Designing an antibody Fv against a Nif11 domain-containing protein

The target was a Nif11 domain-containing protein from Desulfovibrionaceae, possibly a single domain of it: MNAASMREAVKAFYDDLSREPRLRAAFEALDPSRGRTAWLRDVVGLGREFGHVFDERTFAAVSEELAGGAKPARPWWRFW

The starting Fv, numbered sequentially along each chain: VH: EVQLVESGGGLVQPGGSLRLSCAASGFSIKYVTIHWVRQAPGKGLEWVAAINGLFEKTYYADSVKGRFTISADTSKNTAYLQMNSLRAEDTAVYYCSRSTWFLPLNVWGQGTLVTVSS VL: DIQMTQSPSSLSASVGDRVTITCRASQDISILLAWYQQKPGKAPKLLIYSADELESGVPSRFSGSRSGTDFTLTISSLQPEDFATYYCQQSYSYPRTFGQGTKVEIK

All structures and effects on binding described here were computed, and none was confirmed by experiment.

1. With heavy Y31Q + L54R + R98G, predicted binding fell far below that of the starting design, which remained the reference. Heavy Y31 (CDR-H1) had rested against target Y14 and L66, heavy L54 (CDR-H2) against target Y14 and L17, and heavy R98 (CDR-H3) had hydrogen-bonded to the target A67 backbone. The variant could not be placed reliably, perhaps because it gave up both hydrophobic surface and a hydrogen-bond donor.

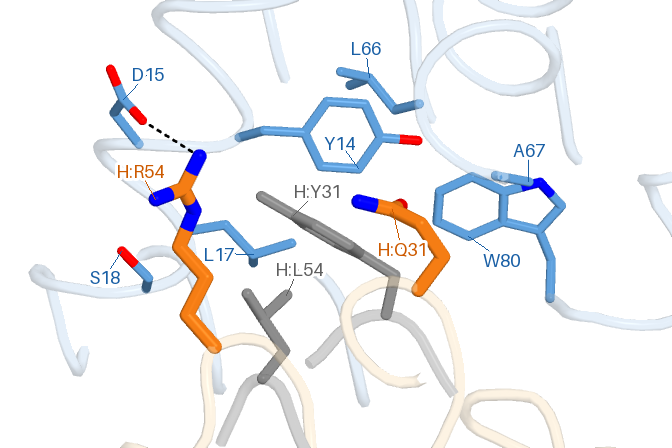
Heavy L54R and Y31Q near target Y14, L17 and L66, with old side chains gray, new ones orange and target residues blue. Here and below, any dashes link polar atoms that lie close in one sampled model; the description keeps to bonds found in a majority of the models.

2. Had heavy V32L + R98V + light L32E gone ahead, the reference would have been the better predicted binder by far. Heavy V32 had touched target A67, and light L32 target S33. No dependable pose emerged. Valine at heavy 98 could not supply arginine's hydrogen bond, but added bulk at heavy 32 or charge at light 32 may also have mattered.

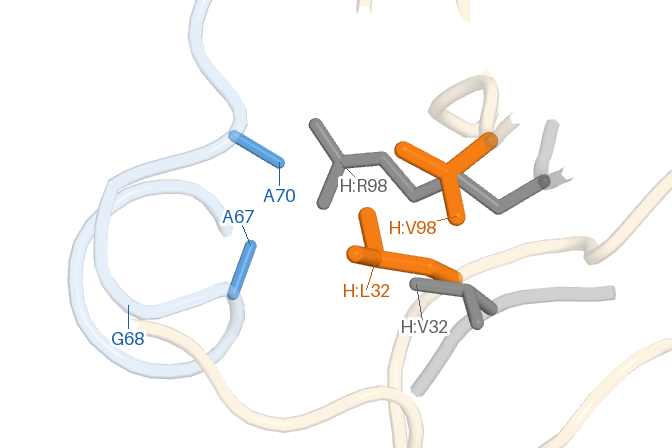
Heavy V32L and R98V beside target A67, G68 and A70.

3. Taken as a whole, heavy F27Y + R98Y + F102R was predicted to bind less tightly than the reference. Heavy F27 had lain against target A67, and heavy F102 (CDR-H3) among target R36, W39, L40, F59, A60, S63 and E64. The new pose was uncertain, though a charged arginine seemed ill suited to that largely hydrophobic pocket.

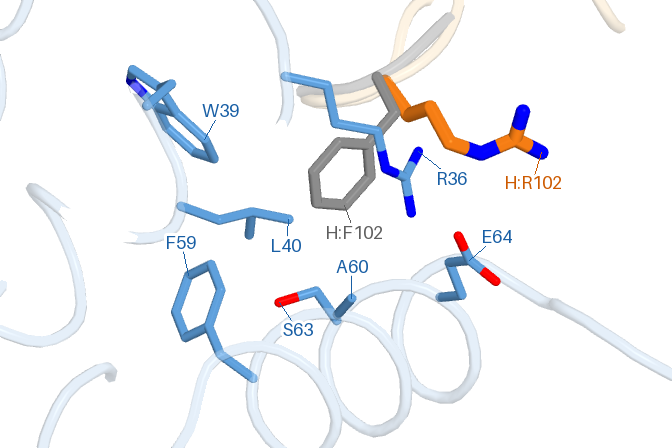
Heavy F102R, laid onto the reference pose, among target R36, W39, L40 and F59.

4. Heavy F102L + L103Y brought no real gain or loss in predicted binding, and was set aside. The pose shifted, and the smaller heavy L102 kept only target R36 and W39. Heavy Y103 reached target W76, whereas the leucine had made no consistent contact. The new ring may have offset the lost packing.

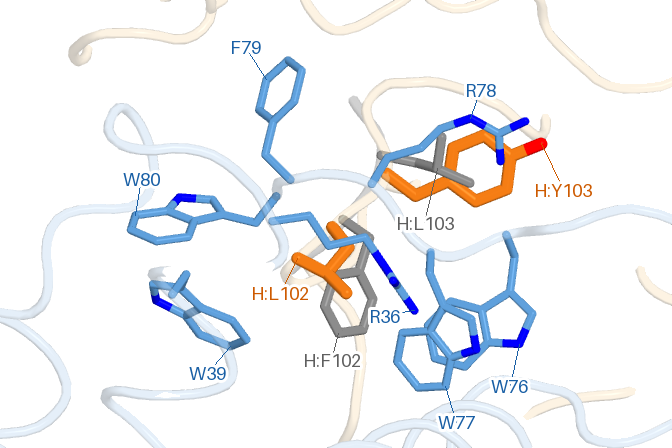
Heavy F102L and L103Y near target R36, W39 and W76.

5. With heavy T100S + light I31Y, computed affinity was roughly maintained, and the reference stood. Heavy 100 only grazed target A67 as either threonine or serine. Light 31 (CDR-L1) made no lasting contact before or after, consistent with the small effect.

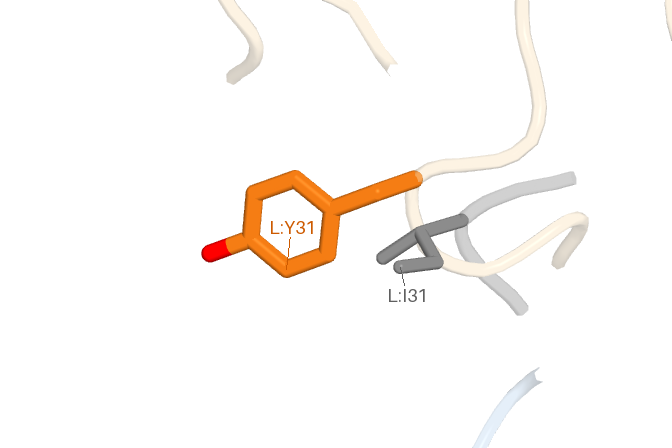
Light I31Y, with no target residue near enough to draw.

6. In the presence of light I31Y + Y92K, predicted binding appeared greatly enhanced, and this variant became the reference. Light K92 (CDR-L3) met target S33, which the tyrosine had not engaged, and the heavy F102 backbone gained a hydrogen bond to target R36. Light Y31 still made no regular contact. Variant 5 pointed toward the lysine as the cause, but it was never tried alone.

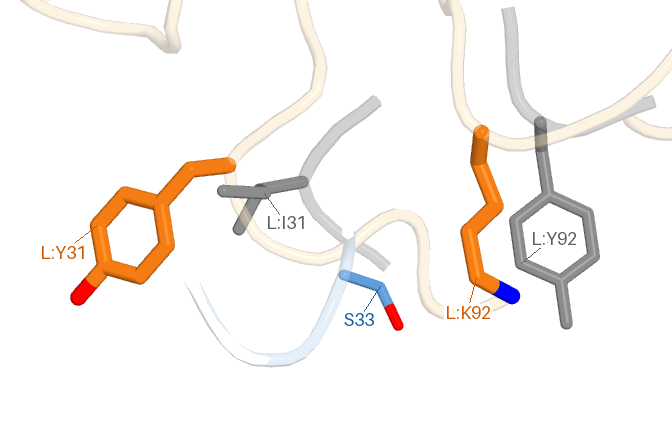
Light I31Y and Y92K with target S33.

7. Had heavy F55L + F102P been adopted, the variant would have trailed the reference badly in predicted binding. Heavy F55 (CDR-H2) had covered target L17, R24, F27 and E28, with a backbone hydrogen bond to R24. Heavy F102 had filled the pocket by target W39. Both rings were gone, proline probably constrained CDR-H3, and no trustworthy pose was found.

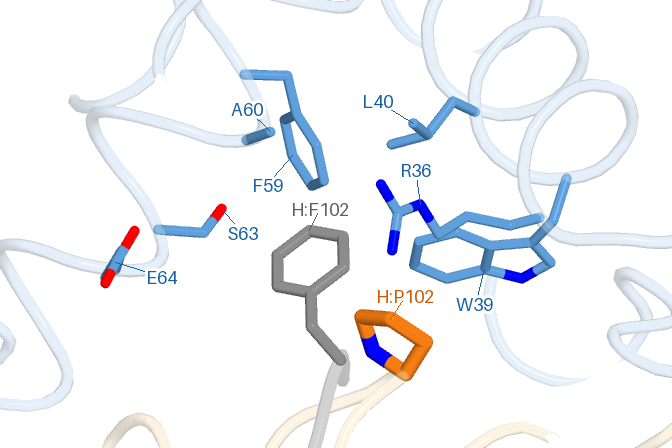
Heavy F102P among target R36, W39, L40 and F59.

8. Heavy F55Y + light S50L was predicted to bind more tightly, and became the reference. Heavy Y55 gave up target F27 and the backbone bond to R24, but stayed against L17, R24 and E28 and hydrogen-bonded to E28. Light L50 (CDR-L2) lay against target R36, which serine had only brushed.

The pose also shifted. Heavy F102 lost target L40, F59 and its bond to R36, but reached target P32, as did light Y31, while heavy L103 met target W76. A hydroxyl facing a carboxylate and a leucine along an arginine's aliphatic stem both made chemical sense, though their contributions could not be separated.

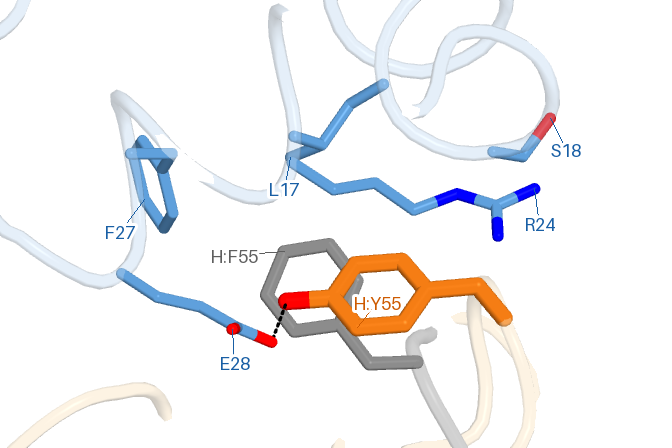
Heavy F55Y beside target L17, R24, F27 and E28.

9. Light Y31D + L50S was dropped, with far weaker predicted binding. In the reference, light Y31 lay over target P32, S33 and G35 and hydrogen-bonded to the backbone of P32 and R36. Neither new residue held a contact, the pose moved, and light E53 lost its salt bridge to target R36. The tyrosine, idle when introduced, seemed to have become a support along with light L50.

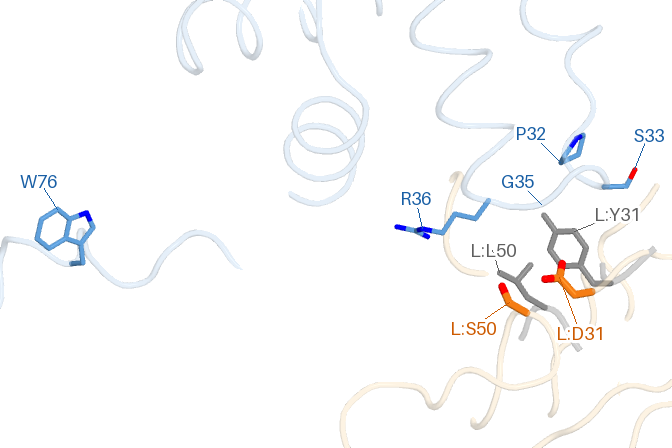
Light Y31D and L50S near target P32, S33, G35 and R36.

10. With heavy Y31I + F102Y, computed affinity decreased sharply, and the reference stayed. Heavy Y31 had covered target Y14 and L66, and heavy F102 target P32 and W39. The variant had no reliable placement. Isoleucine may have lacked the ring's reach, or the added hydroxyl at heavy 102 may have fitted poorly.

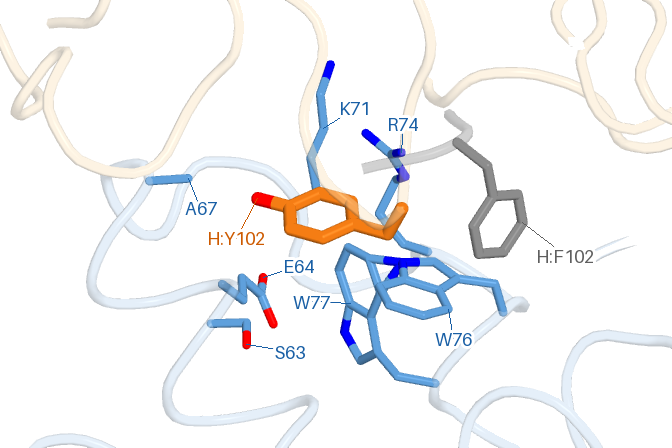
Heavy F102Y, laid onto the reference pose, near target S63, E64, A67 and W76.

11. In the presence of heavy S28G + light Y49E, predicted binding appeared essentially unaffected, and neither swap was kept. Heavy 28 skimmed target L66 before and after. Light Y49, a framework residue, had only brushed target R74 and W76, and the glutamate formed no stable pair with that arginine. Both positions seemed peripheral.

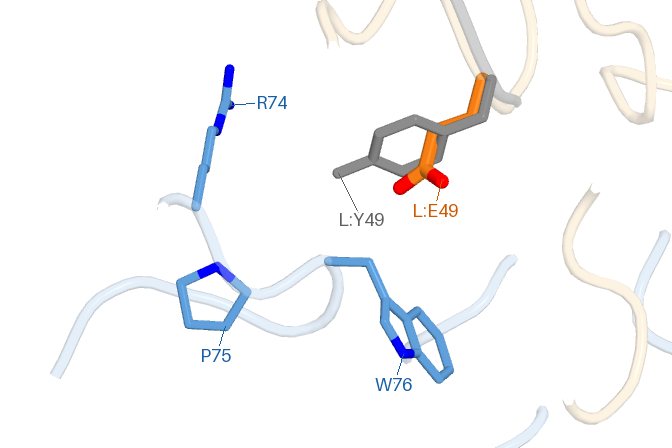
Light Y49E near target R74, P75 and W76.

12. Had heavy S28M + V32S gone ahead, the reference would have remained much the stronger predicted binder. Heavy M28 gained a backbone-to-backbone hydrogen bond with target A67, but heavy S32 lost valine's contact there, and heavy R98 lost its bond to the same residue. Light Y31 also let go of target P32. New contacts from heavy V2 to target G69 and light S56 to target A73 apparently did not compensate.

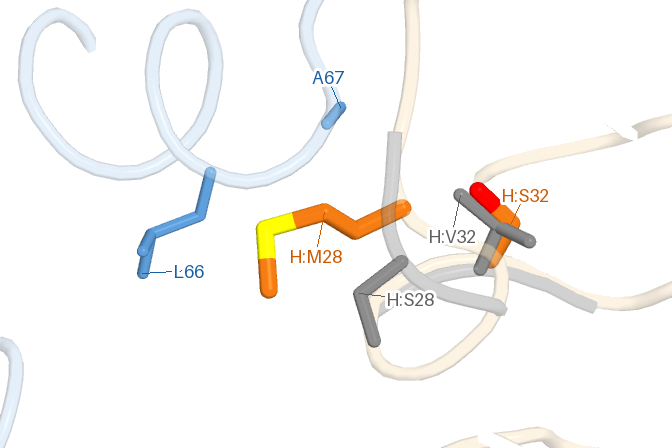
Heavy S28M and V32S beside target L66 and A67.

13. Taken together, heavy Y55F + F102L + light Y31E was expected to bind far less tightly, and was discarded. In a shifted pose, heavy F55 recovered its earlier contacts but lacked the hydrogen bond to target E28. Heavy L102 traded target P32 and W39 for R36, L40 and A60. Light E31 only grazed target G35 and R36, and the light E53 salt bridge broke. Leucine at heavy 102 had been tolerated in variant 4, albeit in another setting, whereas an acid at light 31 had also accompanied the loss in variant 9.

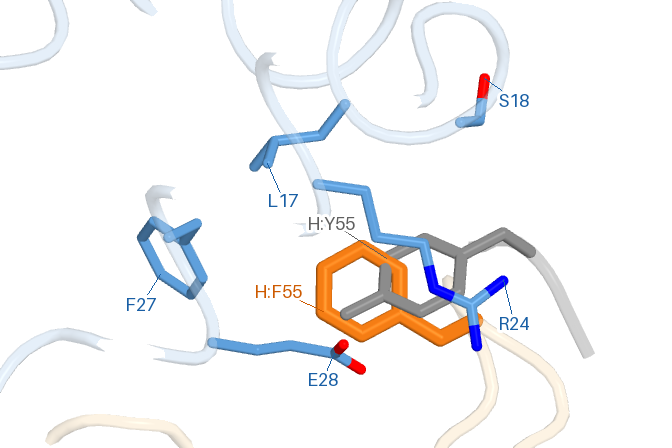
Heavy Y55F beside target L17, R24, F27 and E28.

14. Heavy Y55P + F102W was dropped, as its predicted binding was far worse. No credible pose remained. Proline could not reproduce the tyrosine's cover of target L17 and R24 or its bond to target E28, and tryptophan may have been too large for the space by target P32 and W39.

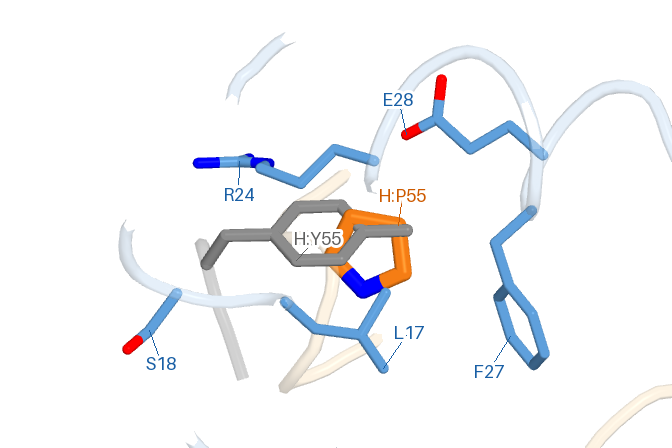
Heavy Y55P near target L17, R24 and E28.

15. With heavy I29L + R98K + N106D, computed affinity increased, and this variant became the reference. Heavy K98 preserved the hydrogen bond to the target A67 backbone, and heavy F27 gained target G68. Heavy 29 and 106 made no persistent target contact before or after. These small differences did not clearly explain the gain, which may have come from subtle loop adjustments.

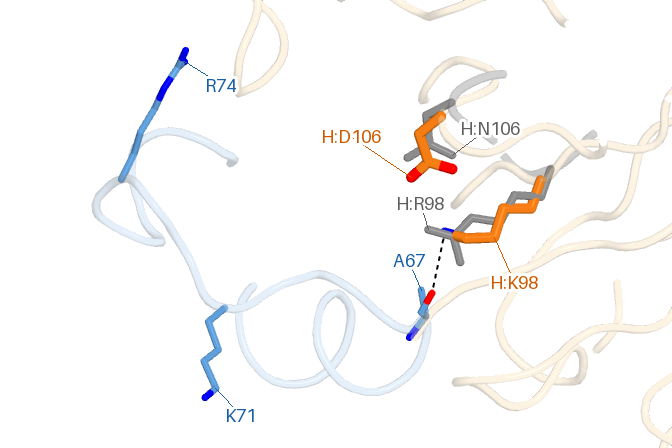
Heavy R98K and N106D near target A67, K71 and R74.

16. In the presence of heavy Y31D + L103V, predicted binding appeared greatly diminished, and the reference was retained. Heavy Y31 had rested on target Y14 and L66, and heavy L103 by now on target W80. The pose was unresolved, but aspartate seemed a poor match for a hydrophobic patch with target D15 nearby, and valine may have been too short.

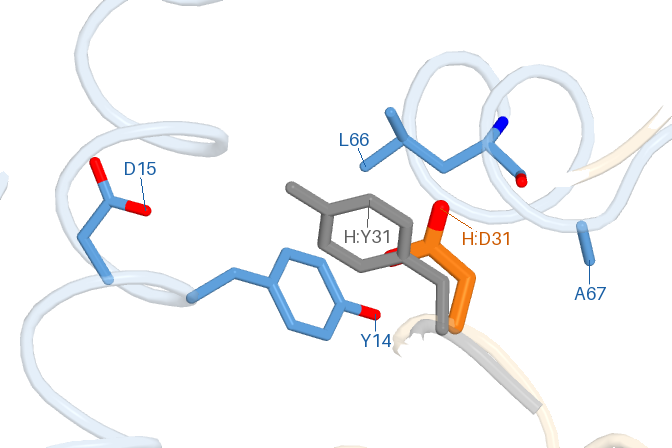
Heavy Y31D, laid onto the reference pose, near target Y14, D15 and L66.

17. Had heavy V32S + Y55K been adopted, predicted binding would have fallen far short of the reference. The swaps removed the valine against target A67 and the ring against target L17, R24 and E28, and the variant could not be positioned with confidence. Lysine might have paired with target E28, but would also have approached the positive target R24.

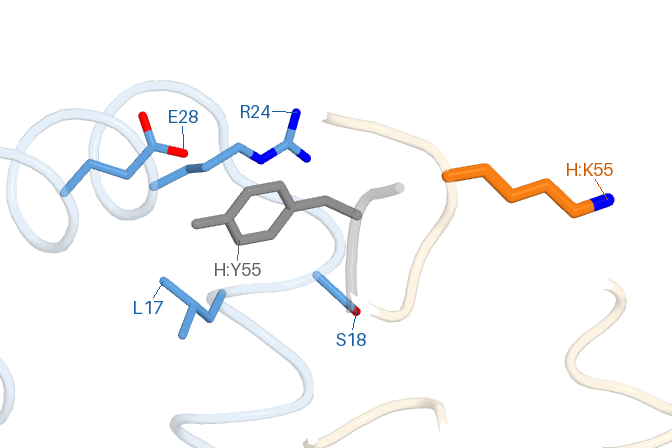
Heavy Y55K, laid onto the reference pose, near target L17, R24 and E28.

The best design was variant 15, predicted to bind far better than the start. It carried heavy I29L + F55Y + R98K + N106D and light I31Y + S50L + Y92K: VH: EVQLVESGGGLVQPGGSLRLSCAASGFSLKYVTIHWVRQAPGKGLEWVAAINGLYEKTYYADSVKGRFTISADTSKNTAYLQMNSLRAEDTAVYYCSKSTWFLPLDVWGQGTLVTVSS VL: DIQMTQSPSSLSASVGDRVTITCRASQDISYLLAWYQQKPGKAPKLLIYLADELESGVPSRFSGSRSGTDFTLTISSLQPEDFATYYCQQSKSYPRTFGQGTKVEIK

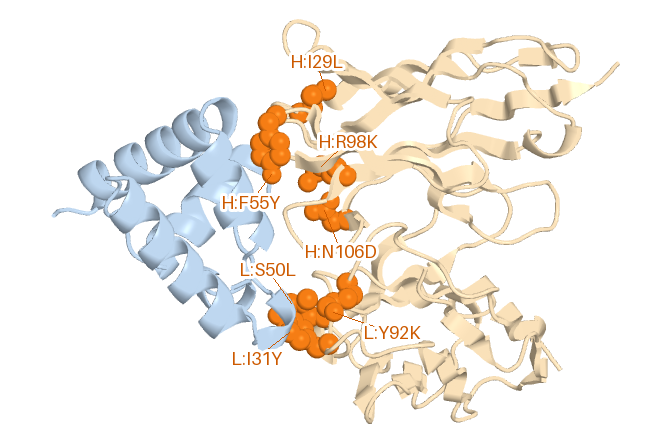
The final complex, with the target pale blue, the binder pale orange and the side chains that differ from the start as orange spheres.

The predictions favored an aromatic and hydrophobic core against the target's helices. Heavy W101, never varied, hydrogen-bonded to target Y14 and lay against target F27, W39, F59, S63 and W80. Around it, they favored phenylalanine at heavy 102 for target P32 and W39, tyrosine at heavy 31 and leucine at heavy 54 for the patch around target Y14, and tyrosine at heavy 55 for target L17, R24 and E28. Target A67 was best served by a small hydrophobic valine at heavy 32 and a long basic donor, lysine or arginine, at heavy 98.

On the light chain, they favored tyrosine at 31 and leucine at 50 against the target's P32 to R36 stretch. Light K92 came with the one large gain, although its contact did not persist. Salt bridges completed the modelled interface: heavy K30 to target D15, heavy K57 to target E28, and light E53 to target R36.

The predictions disfavored acids at light 31, loss of the ring at heavy 31 or 55, serine or leucine at heavy 32, and uncharged residues at heavy 98. At heavy 102, only leucine was ever tolerated as a replacement, and only in one setting. Because every variant combined swaps, these cautions remained inferences from recurring patterns.